The surface that this nanobody covered lay on an SDR family NAD(P)-dependent oxidoreductase from the Terrabacteria group. It spanned two helices and the strand and loop between them, with hydrophobic side chains set among charged ones.

Target sequence, possibly one domain of the protein: MVENKVVVITGASSGIGQATALRLAQGGAKVVLSARRVERLKEIVHQITEAGGSASYMGADATSMKDVQALADFAVHTYGTIDVWVNNAGLMPLSFLNTHI

Starting nanobody: QVQLQESGGGLVQAGGSLTLSCAVSGLTFNGYNLGWFRQAPGKEREFVAAIDVVDGSTYYTDSVKGRFTISRDNAKNTVFLQMNSLKPEDTAVYYCAAIYPKYQVTHYDVSDVAYWGQGTQVTVSS

In silico complex, binder last:
């Protein structure tokens, strides 16, 4: 059950990341999309929002502690919480895992 | 460390022009929008202008539309505010800001700002 869950997705500009974001948003999730290149993220957020879903984006390098922290802060600022973190980019700093979700 | 350093403030006569600059450093990635806020004496800090990190779209508060232009030099990681036709009511401390991006937003609040610059004084004399 993903309705009203806040889901952060790294690597979200990939085909798998895009499909995941669309499915979660169709289920009522609030999705925060991240990747290094933001142009595709804006398009995906547009598609979700036009379909009545909730989505936001922020560019971030998933291997950077500073960027991952900024992404988490953004998600909390935007939707108040983070319920699920989908590491679709394959990497995340170990110190972030020790201090956050 | 993210650092935002404003320059270009000063005293100018009404009807004059001024260009503010903001050098941005310490950002590992361009995830933030960039913009300007201002605070006049005795007033709350208010949004002035922003430029979208993705497509370069620009947004302005109503009182500055047609007079102010925000722009960005990505190669130098610098954002500019060109202020024309200045009025005494434009007198304020101007702050450069790194702003959380928001889809379909035409204005930002102070709560949307992740990092502030130190501010630069603009004084418009009559």
């Amino acid at each position: 059950m993903v309705e009203n869950k806040v889901v952060v997705i790294t690597g979200a500009s990939s085909g798998i990341g895009q499909a995941t974001a669309l499915r979660l948003a169709q289920g009522g999730a609030k999705v925060v999309l991240s990747a290094r290149r933001v142009e595709r993220l804006k398009e995906i957020v547009h598609q979700i929002t036009e379909a009545g879903g909730s989505a936001s984006y922020m560019g971030a390098d998933a291997t950077s502690m500073k960027d991952v922290q900024a992404l988490a802060d953004f998600a909390v600022h935007t939707y108040g919480t983070i319920d699920v973190w989908v590491n679709n980019a394959g990497l995340m700093p170990l110190s972030f895992l020790n201090t956050h979700i | 460390q993210v650092q935002l350093q404003e320059s270009g403030g000063g005293l100018v006569q009404a009807g004059g022009s001024l260009t503010l600059s903001c050098a941005v450093s310490g950002l590992t990635f361009n995830g933030y929008n960039l913009g300007w806020f201002r605070q006049a004496p005795g007033k709350e800090r208010e949004f002035v202008a922003a430029i979208d990190v993705v497509d370069g779209s620009t947004y302005y508060t109503d009182s500055v539309k047609g007079r102010f232009t925000i722009s960005r030099d990505n190669a130098k990681n610098t954002v500019f505010l060109q202020m024309n036709s200045l009025k005494p009511e434009d007198t304020a401390v101007y702050y450069c800001a790194a702003i959380y991006p928001k889809y379909q937003v035409t204005h930002y609040d102070v709560s949307d700002v992740a990092y502030w610059g130190q501010g630069t004084q603009v004084t418009v004399s009559s």

Every structure and binding outcome here came from prediction, and none was measured. Numbering runs sequentially along each chain and follows no antibody scheme.

All three binding loops reached the target. In CDR1, the G26 backbone hydrogen-bonded to target K66, T28 rested on target D67, and Y32 lay against target M58 and A70. In CDR2, D52 and D55 formed salt bridges with target K42, while V54 touched target V38 and E39. In CDR3, Y100 met target F74 and H77, P101 met F74, and D112 hydrogen-bonded to H77. Binder Y103 lay along target V45, H46 and T49, with a hydrogen bond to H46.

Each design was made from, and compared with, the best one so far, called the parent sequence.

## Design 1: F29P/G31S/Y32S

F29P/G31S/Y32S had a large negative predicted effect. In the parent sequence, F29 made no lasting contact, G31 grazed target M58 and G59, and Y32 covered target M58 and A70. The variant could not be placed reliably. Losing the tyrosine ring or distorting CDR1 with proline may have been responsible.

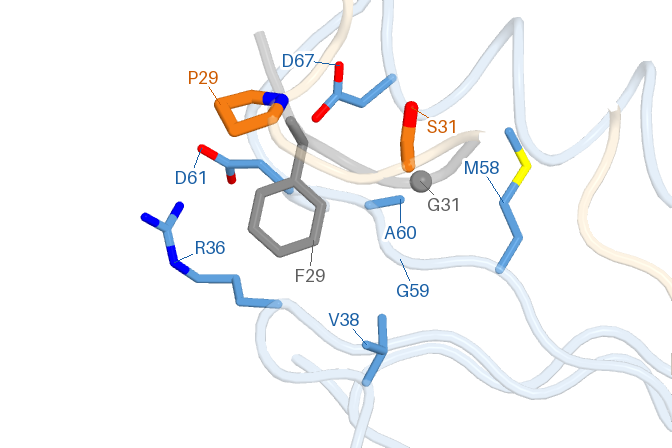
G31S and F29P are overlaid on the parent pose near target M58 and G59, with old side chains gray, new ones orange and target residues blue. In every panel, a dashed line is a polar contact in that particular model; the description keeps to bonds found in a majority of the models.

## Design 2: T28L/G31F/Y100T

The predicted effect of T28L/G31F/Y100T was strongly negative, and no dependable binding arrangement emerged. Threonine probably could not replace the Y100 ring against target F74 and H77, although the added bulk in CDR1 could also have interfered.

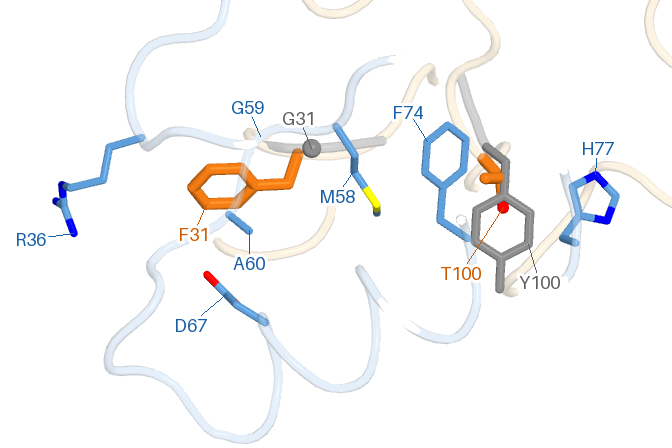
G31F and Y100T are superimposed on the parent pose near target M58, G59, F74 and H77.

## Design 3: G31M/S57N

For G31M/S57N, the predicted effect was large and positive, and both replacements entered the parent sequence. Where glycine had only brushed the surface, M31 lay against target M58, G59, A60 and D67. Binder Y100 also gained contact with M58. Binder position 57 had no steady contact before or after, so methionine's flexible, nonpolar chain filling a gap was the likelier cause, though it was not tested alone.

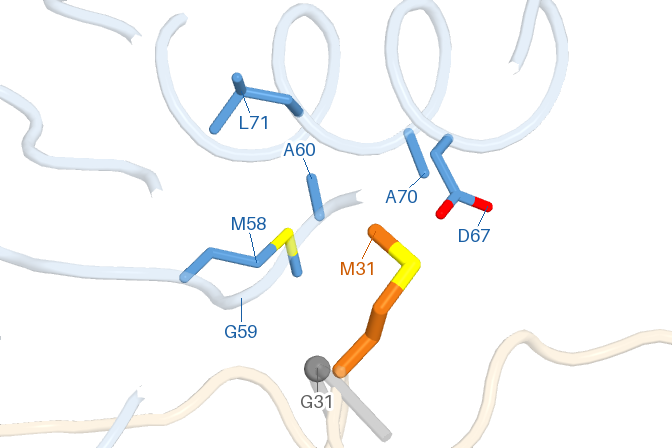
G31M is shown with target M58, G59, A60 and D67.

## Design 4: P101R/Y103G

P101R/Y103G gave a strongly negative predicted effect. P101 had sat against target Y57, M58 and F74, and Y103 along target V45, H46 and T49. The variant's position was uncertain. Arginine plausibly suited the hydrophobic patch poorly, while glycine offered neither tyrosine's surface nor its hydroxyl.

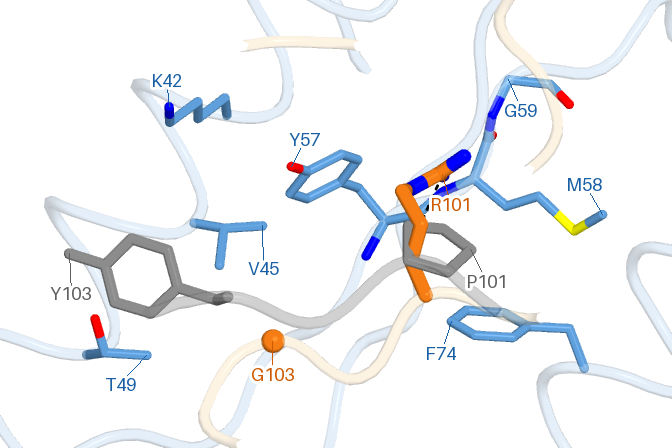
P101R and Y103G appear with target V45, T49, Y57, M58 and F74.

## Design 5: D52N/D55V

With D52N/D55V, the predicted effect was sharply negative. Both aspartates had paired with target K42, and the neutral replacements left no credible complex. This suggested that the lysine needed a negatively charged partner, without showing which aspartate mattered more.

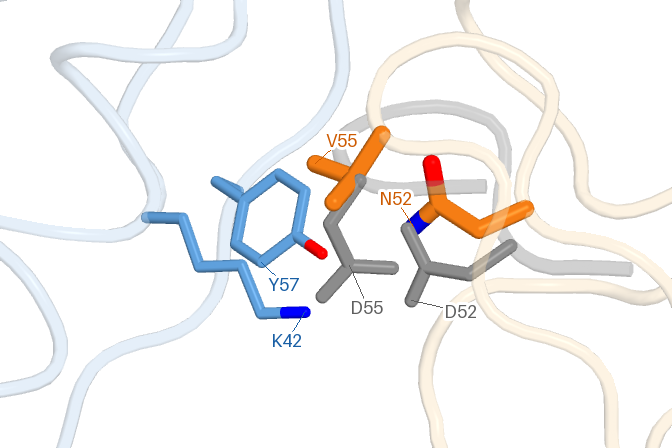
D52N and D55V are overlaid on the parent pose beside target K42 and Y57.

## Design 6: M31K/K102F

A large negative predicted effect followed M31K/K102F. M31 had covered target M58, G59, A60 and D67, whereas K102 had no regular partner. The variant had no trustworthy placement. Burying a lysine at position 31 may have cost more than nearby D67 could repay, but K102F could also have altered CDR3.

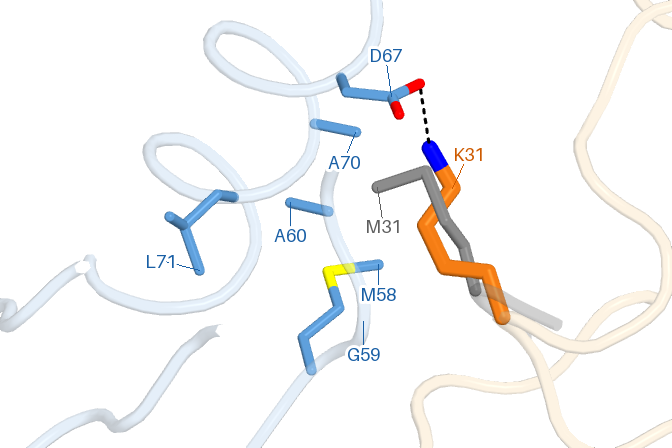
M31K is drawn among target M58, G59, A60 and D67.

## Design 7: M31H/Y100I

M31H/Y100I was strongly negative in its predicted effect, and the binding geometry was left unresolved. Both original residues had touched target M58, with Y100 also reaching target F74 and H77. Histidine is more rigid and polar than methionine, and isoleucine lacks an aromatic face, so either could have spoiled the fit.

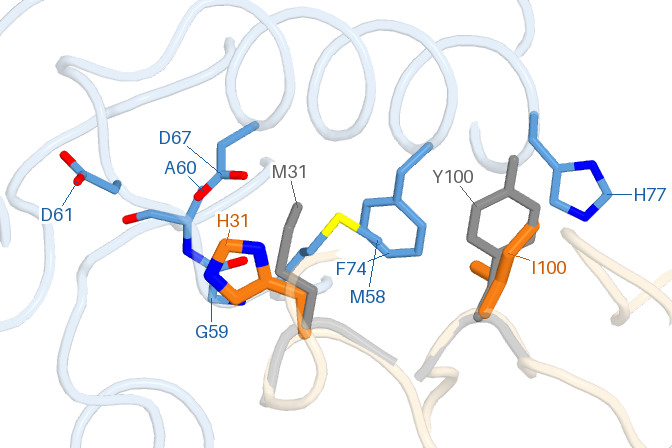
M31H and Y100I are placed on the parent pose near target M58, D67, F74 and H77.

## Design 8: N30I/V105P

The predicted effect of N30I/V105P was positive, and both replacements were carried forward. N30 had skimmed target V38 and G59, whereas I30 settled against target R36, V38, G59 and A60. Binder M31 gained target A70, while binder V54 lost target Y57. Better nonpolar packing at position 30 was a reasonable explanation. Position 105 made no steady contact either way, though proline might have stiffened CDR3.

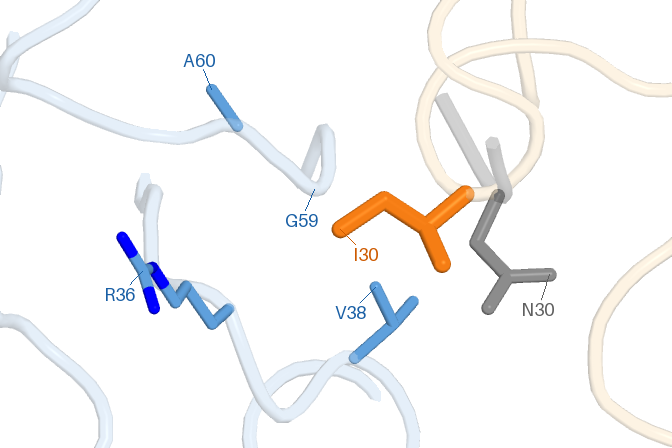
N30I is shown with target R36, V38, G59 and A60.

## Design 9: Y103S/S111T

Y103S/S111T had a negative predicted effect. Serine gave up tyrosine's packing and its hydrogen bond to target H46, and only grazed target K42, V45 and Y57. T111 kept the backbone hydrogen bond to target H77, and binder V54 regained target Y57. The missing ring therefore seemed the main cost.

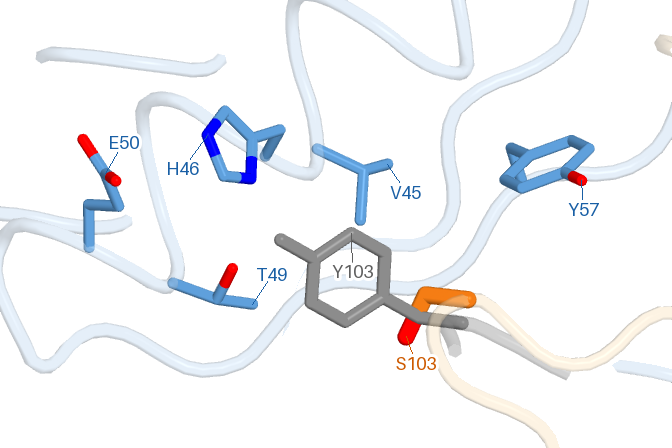
Y103S appears beside target V45, H46, T49 and Y57.

## Design 10: T28A/D55N

For T28A/D55N, the predicted effect was heavily negative, with no reliable docking. T28 had both touched and hydrogen-bonded to target D67, and D55 had paired with target K42. Alanine removed a hydroxyl and asparagine a charge, and either loss might have accounted for the result.

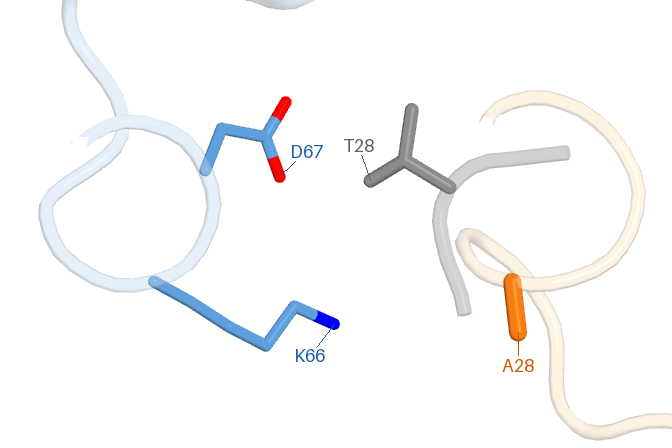
T28A is superimposed on the parent pose near target K66 and D67.

## Design 11: Y32N/D52N/Y100L

Y32N/D52N/Y100L produced a large negative predicted effect. It removed the Y32 ring from target M58, the D52 charge from target K42, and the Y100 ring from target M58, F74 and H77. With every binding loop altered and no convincing complex, the cause could not be narrowed down.

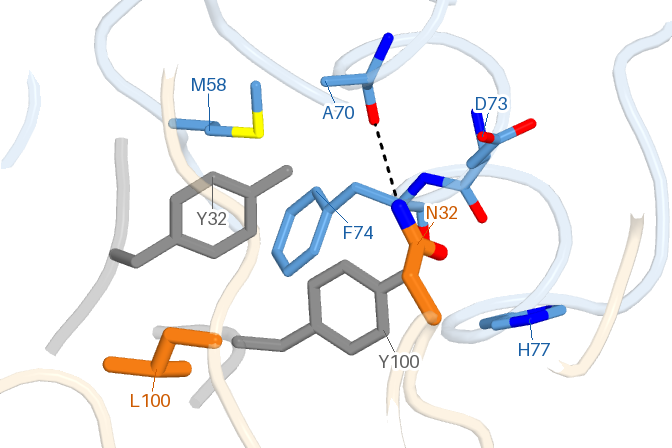
Y100L and Y32N are drawn with target M58, A70, F74 and H77.

## Design 12: G26D/I30M/Y103M

The predicted effect of G26D/I30M/Y103M was strongly negative. D26 traded a backbone hydrogen bond to target K66 for a salt bridge. M30 retained only target V38 from isoleucine's contacts, and M103 lay on target V45, S56 and Y57, leaving H46 and T49. The new charge pair apparently did not offset those losses.

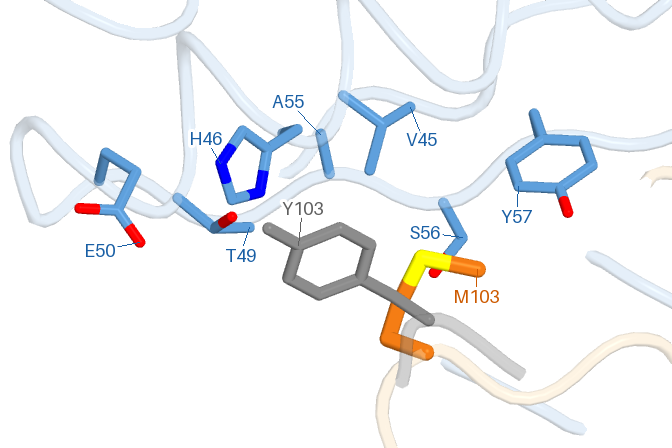
Y103M is shown with target V45, H46, T49, S56 and Y57.

## Design 13: G26S/M31F/Y103N

With G26S/M31F/Y103N, the predicted effect was negative. S26 lost the bond to target K66. F31 reached target R36, G59, A60 and D67, while binder I30 lost R36, V38 and G59, as though the ring had crowded out its neighbor. N103 hydrogen-bonded to the backbone of target A55, probably a poor exchange for tyrosine's broad contact with the helix.

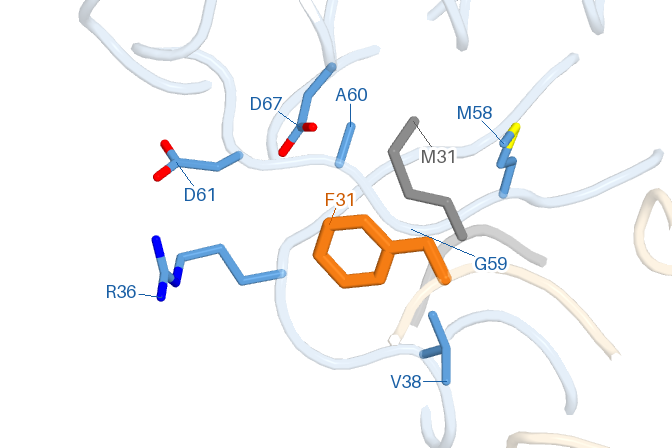
M31F appears among target R36, M58, G59, A60 and D67.

## Design 14: D52V/Y103R

D52V/Y103R had a sharply negative predicted effect, and its placement was unreliable. Valine could not keep the salt bridge to target K42. Arginine replaced the ring on target V45, H46 and T49 and added positive charge near the helix carrying that lysine, which may have compounded the loss.

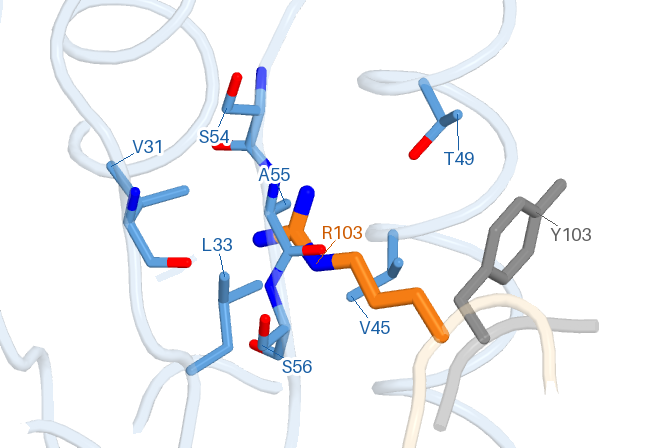
Y103R is overlaid on the parent pose near target V45, T49, A55 and S56.

## Design 15: V54A/V110A/S111T

V54A/V110A/S111T had a positive predicted effect, and all three replacements joined the parent sequence. V54 had touched target V38 and E39, whereas A54 met target V38, K42 and Y57. Binder D55 now also pressed against K42. Position 110 still made no steady contact, and position 111 went from a backbone hydrogen bond with target H77 to a glancing touch. The smaller alanine may have let CDR2 sit closer, although its contribution was not isolated.

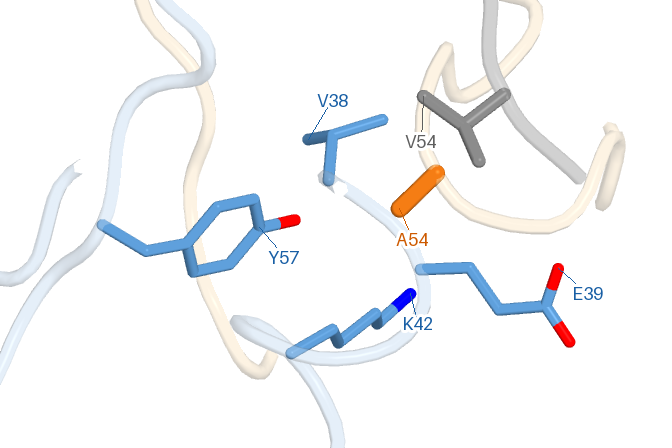
V54A is drawn with target V38, E39, K42 and Y57.

## Design 16: I30L/Y100L

The predicted effect of I30L/Y100L was large and negative. I30 had rested on target R36, G59 and A60, and Y100 on target M58, F74 and H77. No clear binding mode remained. Since leucine is also hydrophobic, the result suggested that shape mattered at one or both positions.

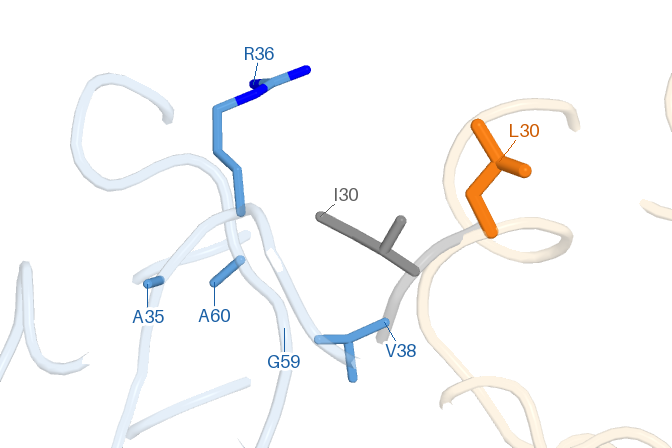
I30L is placed on the parent pose beside target R36, V38, G59 and A60.

## Design 17: T28I/P101N

T28I/P101N gave a strongly negative predicted effect. I28, lacking a hydroxyl, lost target D67, and N101 kept target Y57 but left M58 and F74. Binder G26 also lost its bond to target K66, and binder M31 its contact with target A60. Polarity appeared mismatched at both replaced positions.

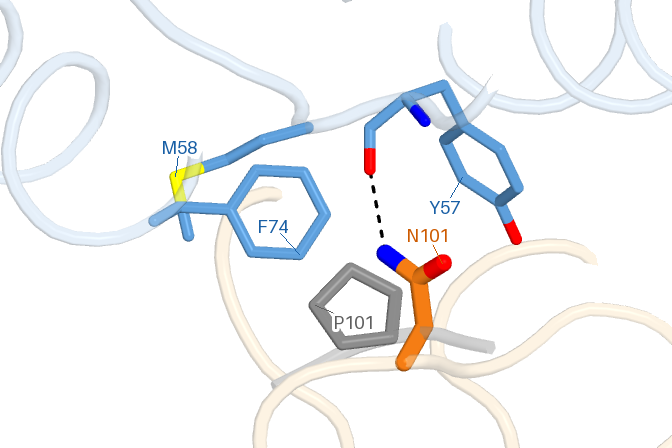
P101N is shown with target Y57, M58 and F74.

## The resulting nanobody

Design 15 was the best overall, carrying N30I/G31M/V54A/S57N/V105P/V110A/S111T. Relative to the start, the predicted effect was large and positive, and the interface was modelled with confidence.

Final sequence: QVQLQESGGGLVQAGGSLTLSCAVSGLTFIMYNLGWFRQAPGKEREFVAAIDVADGNTYYTDSVKGRFTISRDNAKNTVFLQMNSLKPEDTAVYYCAAIYPKYQPTHYDATDVAYWGQGTQVTVSS

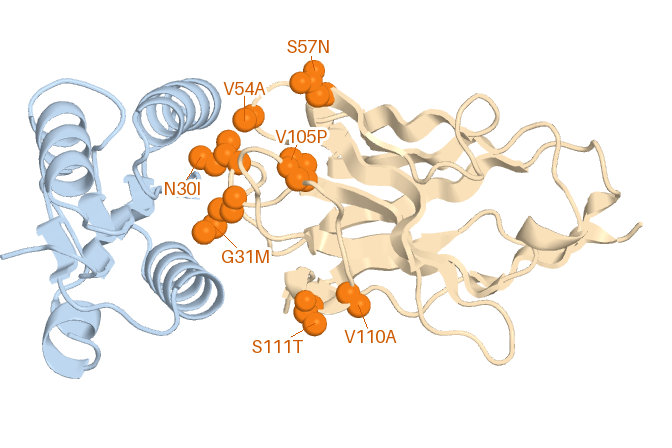
The whole final complex is shown with the target pale blue, the binder pale orange and side chains that differ from the start as orange spheres.

## What the target wanted

The predictions favored nonpolar side chains fitted to the target loop from M58 to A60, with isoleucine at binder position 30 and methionine at 31. Beside them, Y32 touched target M58, while G26 and T28 supplied hydrogen bonds to target K66 and D67. In CDR2, they favored aspartates at 52 and 55 around target K42, with a small residue at 54. In CDR3, they favored aromatic Y100 and compact P101 on the patch around target M58 and F74, and tyrosine at 103 to cover the helix and hydrogen-bond to target H46.

Because replacements came in groups, these preferences remained inferences. Predicted binding suffered in designs that neutralized the CDR2 aspartates, removed the interface tyrosines or the T28 hydroxyl, or put polar side chains at 101. It also fell in those that exchanged M31 for a charged or ring-bearing residue, or I30 for leucine or methionine, which argued against treating hydrophobic side chains as interchangeable on this surface.